# Reading a minibinder interface, mutation by mutation

The reductase component of p-hydroxyphenylacetate 3-hydroxylase from Pseudomonadota poses a mixed chemical problem. At the site considered here, charged side chains, nonpolar patches and exposed backbone lie close together, and a binder must make up for the water it displaces from the polar groups. We compare variants of an 82-residue helical minibinder, each against the baseline, meaning the best design so far. All structures and binding effects here are computed predictions, not measurements.

Target sequence: MSSKTFDTLSFRKALGNFATGVTIITARAEDGSLAGVTANSFSSVSLEPPLVLWSLDRSSPSLATMEKASHFCVNVLSEYQEDLCMRFAKSGDDKFIGIDYGEALGGAPSFEGCLALFECRNVIRHDGGDHVIIVGEVERYTVHEGKPLIFFRGRIGDLASK

Starting binder: MSPLERLREKAKGMGAWEQLRALVDFLEEYLATDDPPEELREEAQEVLDEATYYLITAQDGNSPAVRQVIREFVEWAFEVLG

Co-folded model of the target and the binder:
């Protein structure tokens, strides 16, 4: 087992040099429990079959719901959705109270105004150290015009203004 | 009260995630409404940027390692504001 240790702040800062979009990953388990987590680890995996992945901290309170749900929805945020980004990034709140959302496959919440939605079946999970890598098969997707919310070096911005 | 004392009082008695949220909210307001010297503004902005990055990427984790990282952000903010 590796024992290499980096200063955590420096390492996180280095990782921030890779600009990403921002997603909110949502799910509803069979018992009706909801989960929603802001994530910037979303990536494509395969075209045939159509697979995507993201990763989730093993100590996240959302893990149980994400593992039990048959589906999850990847809500790709537009430039106007910083409020949703911050809402689902923070803990201690009831994240779904007071906001409108629709229903994607498997009952997963979906948000209007997103740049894209990927409605995924939960397929496989892999060990990712302190995270679980979650792979989904895309069963339906929707795309809208607009510009993405961009995350770069700890700052949230839009595609062209920074 | 000094900015340090205001932050310390705001975060008193909070759990780790609430402290990080309070830190982010405090620094956002501080940089928007206070008129700190330029060097302090730059240092405070760096704490805000990195704490926000962690907040967004930590996915509500609650392991001892996560709590320690949050403590380090709070301590860093105290150092800058002191």
């Amino acid at each position: 087992m590796s024992s290499k240790t980096f200063d955590t702040l420096s390492f996180r800062k280095a990782l921030g040099n890779f600009a990403t979009g921002v997603t909110i990953i949502t799910a509803r388990a069979e018992d009706g429990s909801l989960a929603g987590v802001t994530a910037n680890s979303f990536s494509s995996v395969s075209l045939e079959p159509p697979l995507v992945l993201w990763s989730l901290d093993r100590s996240s309170p959302s893990l149980a719901t994400m593992e039990k749900a048959s589906h999850f929805c990847v809500n790709v945020l537009s430039e106007y959705q910083e409020d949703l980004c911050m809402r689902f990034a923070k803990s201690g709140d009831d994240k779904f109270i007071g906001i409108d959302y629709g229903e994607a496959l498997g009952g997963a919440p979906s948000f209007e105004g997103c740049l894209a939605l990927f409605e995924c079946r939960n397929v496989i999970r892999h060990d990712g150290g302190d995270h679980v890598i979650i792979v989904g098969e895309v069963e339906r997707y929707t795309v809208h015009e607009g510009k993405p919310l961009i995350f770069f070096r700890g700052r949230i911005g839009d595609l062209a203004s920074k | 009260m000094s900015p340090l004392e205001r932050l310390r009082e705001k975060a008193k008695g909070m759990g780790a995630w609430e402290q990080l949220r309070a830190l982010v909210d405090f620094l956002e307001e501080y940089l928007a409404t206070d008129d700190p010297p330029e060097e302090l503004r730059e240092e405070a902005q760096e704490v805000l940027d990195e704490a926000t990055y962690y907040l967004i990427t930590a996915q509500d984790g609650n392991s001892p390692a996560v709590r320690q990282v949050i403590r380090e952000f709070v301590e860093w903010a105290f150092e800058v504001l002191g």

## Design 1: E46D

Binder E46, in helix 3, forms a salt bridge with target K13. Hypothetically, would E46D make binding worse or better?

Result: Neither, to judge by the prediction, so the baseline stays. The shorter D46 hardly reaches K13, suggesting that this bridge contributes little.

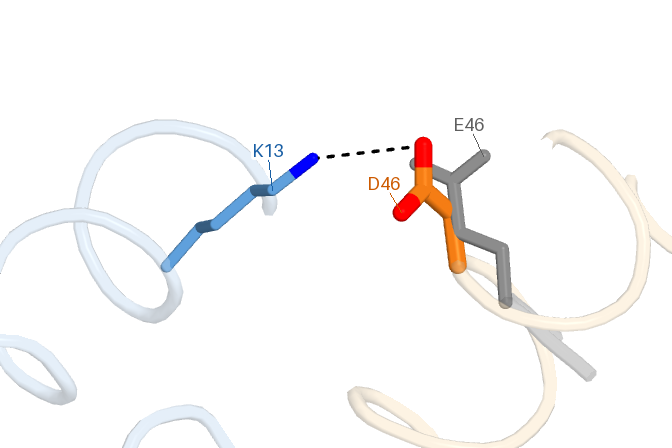
E46D beside target K13, with the old side chain gray, the new one orange and the target blue. Dashes in these pictures mark polar contacts in a single prediction; only those that persist from model to model count as bonds in the text.

## Design 2: R21E and Y54L

Binder R21, in helix 2, lies against the similarly charged target K90, while binder Y54, in helix 3, rests on target R12. What would you anticipate from R21E with Y54L?

Result: A large predicted improvement, and both mutations enter the baseline. E21 still touches K90 and hydrogen-bonds to the side chain and backbone of target S91; L54 keeps the R12 contact. Relief of charge repulsion and a better nonpolar fit may both help, but their shares cannot be separated.

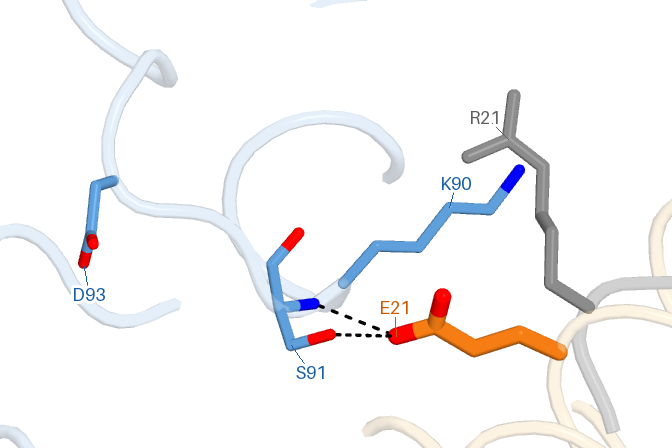
R21E with target K90, S91 and D93.

## Design 3: L54F

Binder L54 sits against target R12. Does the L54F variant gain or lose affinity?

Result: It loses predicted affinity, and L54 stays. F54 also touches R12, while binder W76 leaves target L9. An aromatic ring may fit less comfortably than leucine, though the contacts do not settle this.

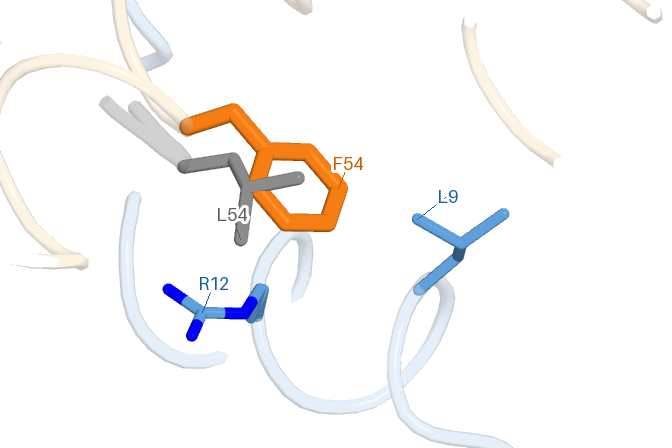
L54F with target L9 and R12.

## Design 4: N62P

In the binder loop after helix 3, the backbone of N62 hydrogen-bonds to target S59. Is binding impaired by N62P?

Result: Yes, modelled binding is impaired, and the mutation is dropped. P62 only grazes target D57 and S59, and binder S63 also loses its bond to S59. Proline lacks an amide hydrogen and restricts the backbone, which probably disturbs the loop.

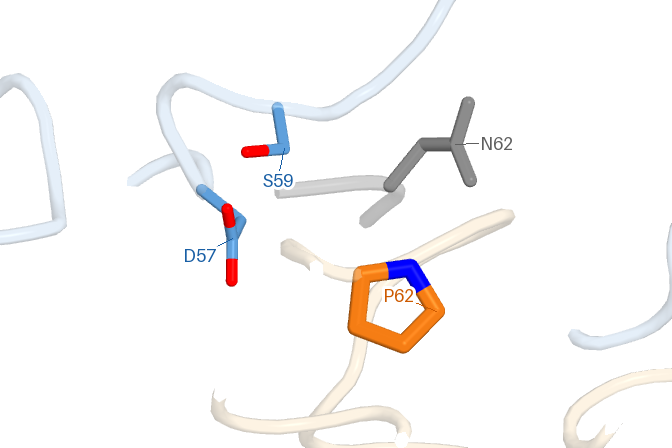
N62P with target D57 and S59.

## Design 5: E21D

Binder E21 touches target K90 and hydrogen-bonds to target S91. Does E21D weaken or strengthen the association?

Result: It weakens the computed association, so E21 remains. D21 keeps the same partners, but binder Q59 loses its bond to target H131, among other shifts. Perhaps the shorter side chain reaches only by moving the binder.

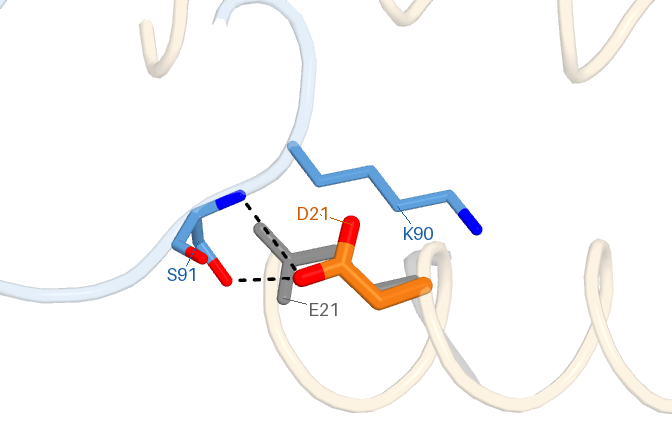
E21D with target K90 and S91.

## Design 6: S63H

Binder loop residue S63 makes a backbone hydrogen bond to target S59. Would S63H make this a worse binder or a better one?

Result: Worse, by prediction, and the baseline holds. H63 bonds to target D57 instead, apparently a poor trade for the backbone link.

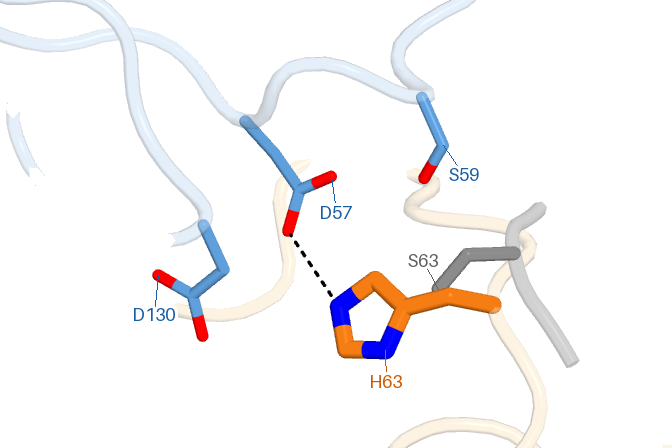
S63H with target D57, S59 and D130.

## Design 7: N62R

Binder N62 meets target S59 through its backbone. If you tried N62R, what outcome would you anticipate?

Result: A predicted improvement, and R62 joins the baseline. It keeps the S59 bond and lies against target P61, while binder T52 gains contact with target I156. The added packing may explain the benefit.

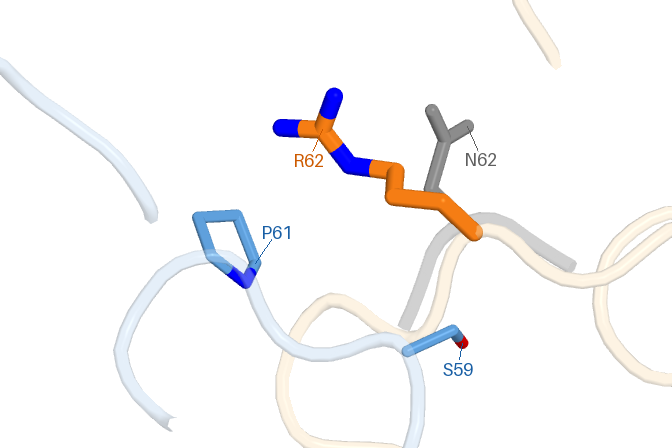
N62R with target S59 and P61.

## Design 8: D49Y

Binder D49, in helix 3, touches target G154 and R155 and forms a salt bridge with the latter. Does D49Y gain or lose affinity?

Result: It loses a great deal of predicted affinity and is set aside. No reliable bound arrangement emerges, so new contacts are unknown. Both lost charge and added bulk are plausible causes.

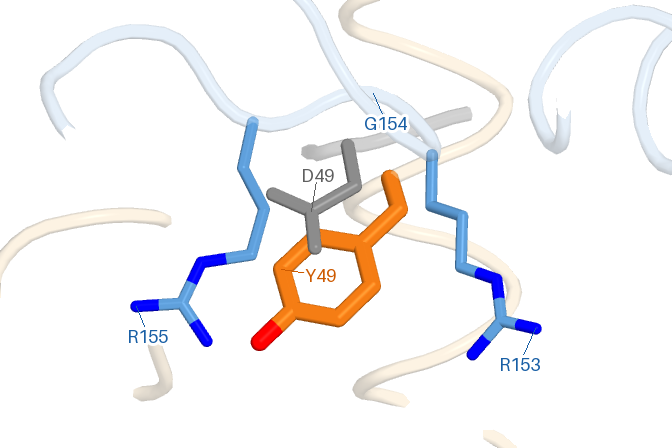
D49Y with target R153, G154 and R155.

## Design 9: D49S and T57S

In binder helix 3, D49 pairs with target R155, and the backbone of T57 hydrogen-bonds to target H131. Is binding impaired by D49S with T57S?

Result: Yes, predicted binding is impaired, and neither is kept. S49 hydrogen-bonds to R155, S57 bonds to target R12, and binder E46 takes up a salt bridge with R155. These may not replace the aspartate's charge pairing, although either mutation could be responsible.

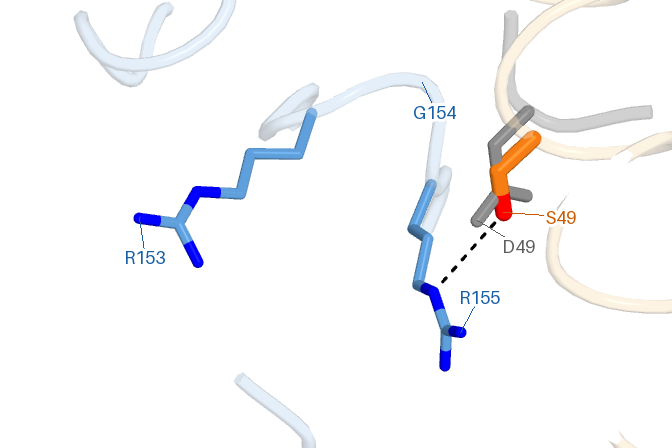
D49S with target R153, G154 and R155.

## Design 10: G61N

Binder loop residue G61 only brushes target D57, S59 and S60. Does G61N weaken or strengthen the association?

Result: It does neither appreciably in the model, so G61 stays. N61 touches D57 and S59 and hydrogen-bonds to D57, but binder R62 and S63 lose their backbone bonds to S59. Gains and losses seem to cancel.

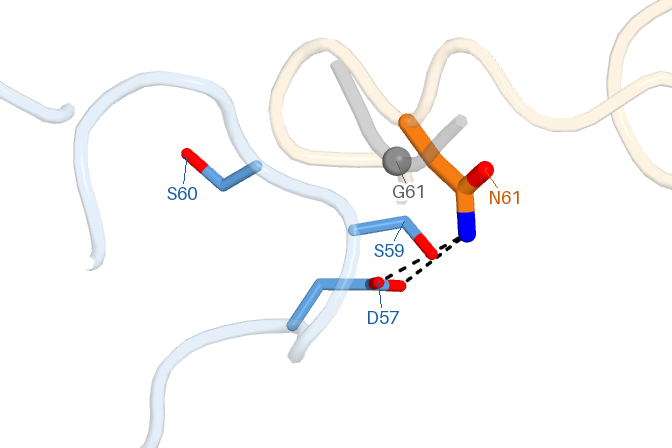
G61N with target D57, S59 and S60.

## Design 11: R62M

Binder R62 rests on target P61, with its backbone bonded to target S59. Would R62M make binding worse or better?

Result: Far worse, by prediction, and R62 remains. The variant cannot be placed on the target with confidence. Since asparagine is tolerated, this position may need polarity, but there are no contacts to confirm that.

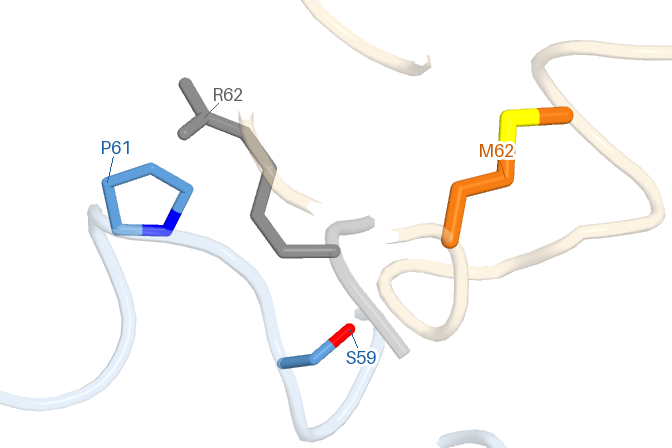
R62M laid onto the baseline's pose, with target S59 and P61.

## Design 12: L54K

Binder L54 offers a nonpolar surface to target R12. What would you anticipate from L54K?

Result: A steep predicted decline, so L54 stays. K54 leaves R12 and scarcely reaches target L9, which also loses contact with binder F73. A positive charge is probably unwelcome between an arginine and a leucine.

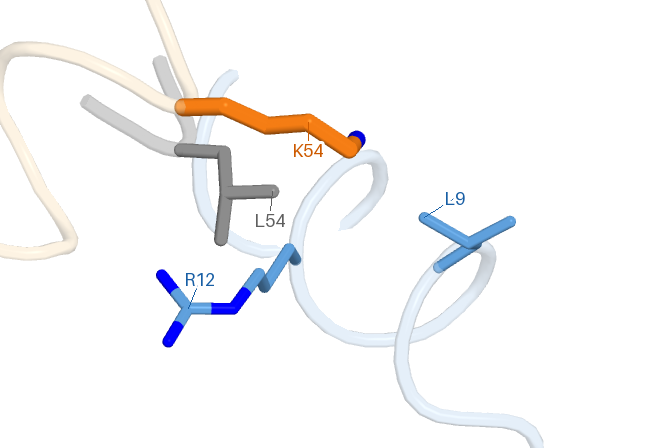
L54K with target L9 and R12.

## Design 13: D49L

Binder D49 lies against target G154 and pairs with target R155. Does the D49L variant gain or lose affinity?

Result: It loses predicted affinity heavily, and D49 stays. The model finds no dependable complex. Leucine branches like aspartate but is nonpolar, which points to the missing carboxylate more than to bulk.

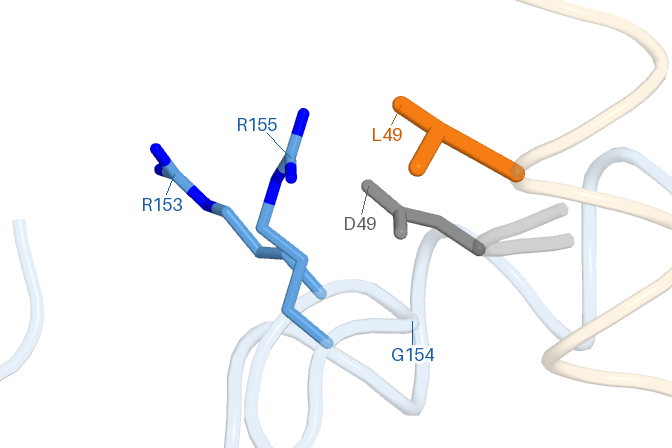
D49L with target R153, G154 and R155.

## Design 14: L55P

Binder L55, in helix 3, nestles against target A89 and K90. Is binding impaired by L55P?

Result: Yes, severely in the prediction, and the baseline holds. No convincing binding mode appears. Proline probably distorts the helix that carries much of the interface, besides removing leucine's packing.

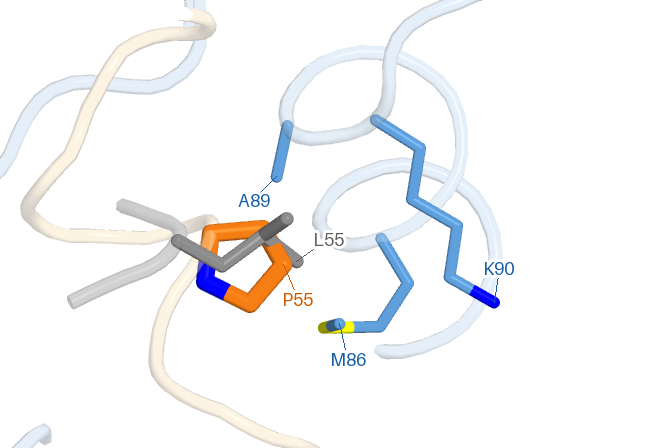
L55P with target M86, A89 and K90.

## Design 15: V69E

Binder V69, in helix 4, makes only glancing contact with target T8 and R12. Does V69E weaken or strengthen the association?

Result: It strengthens the predicted association, and E69 joins the baseline. Glutamate lies along target T8, L9 and R12, hydrogen-bonds to T8 and the L9 backbone, and forms a salt bridge with R12. Its reach and charge likely engage groups that valine cannot.

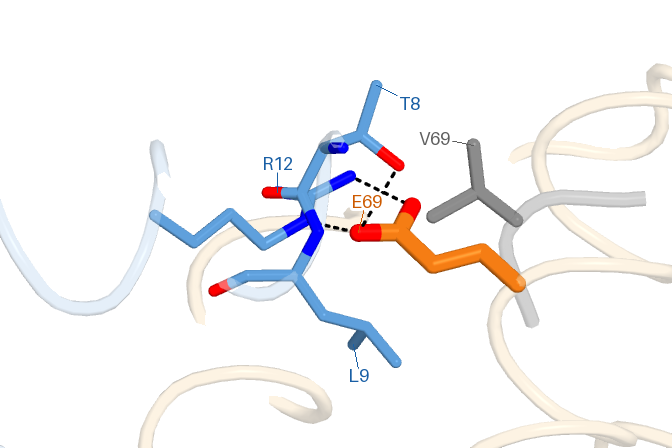
V69E with target T8, L9 and R12.

## Design 16: D60Q

Binder loop residue D60 touches target P61 and hydrogen-bonds to target S91. Hypothetically, would D60Q make binding worse or better?

Result: Neither; predicted binding is about the same, and D60 stays. Q60 keeps both contacts and adds a bond to the backbone of target A89, while binder R62 loses one to S91. A negative charge seems dispensable here.

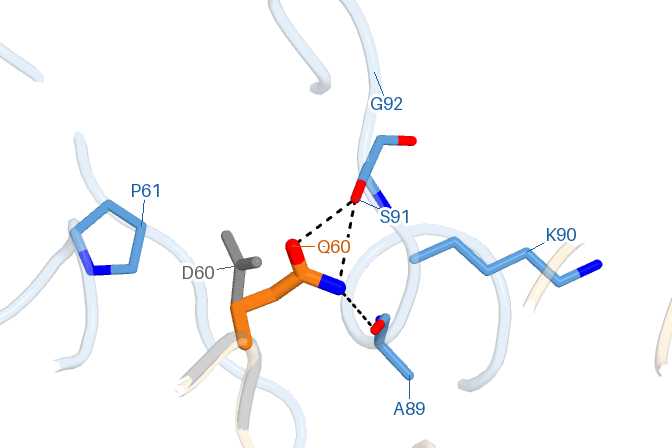
D60Q with target P61, A89, K90, S91 and G92.

## What this target wants from a binder

The best variant is design 15, carrying R21E, Y54L, N62R and V69E. It is predicted to bind far better than the start, with a confidently modelled interface.

Final binder: MSPLERLREKAKGMGAWEQLEALVDFLEEYLATDDPPEELREEAQEVLDEATYLLITAQDGRSPAVRQEIREFVEWAFEVLG

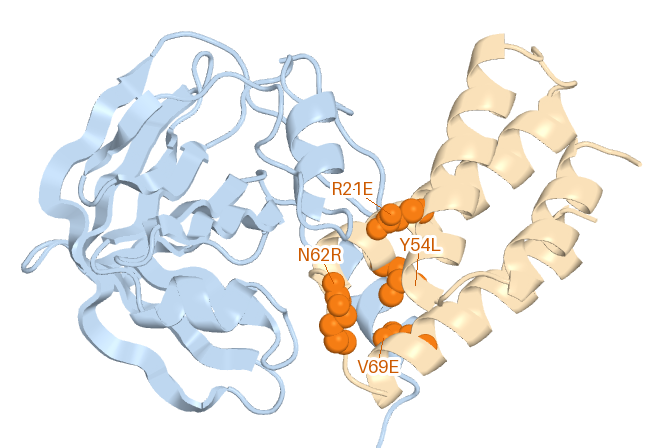
The final complex, with the target pale blue, the binder pale orange and side chains that differ from the start as orange spheres.

Binder helix 3 carries much of the interface. There the predictions favor aspartate at 49 facing target R155, leucine at 54 against target L9 and R12, and leucine at 55 against target A89 and K90. Binder Y53 and I56 cover target F151, though neither is varied here.

On the flanking helices, the predictions favor glutamate at binder position 21, near target K90 and S91, and at 69, beside target R12. In the binder loop they favor arginine at 62, with the backbones of 62 and 63 bonded to target S59. Binder positions 46, 60 and 61 tolerate the substitutions tried.

The changes to avoid in the binder, by these predictions, are removing the carboxylate at 49, shortening the acid at 21, and introducing lysine or phenylalanine at 54, methionine at 62, histidine at 63, or proline at 55 or 62.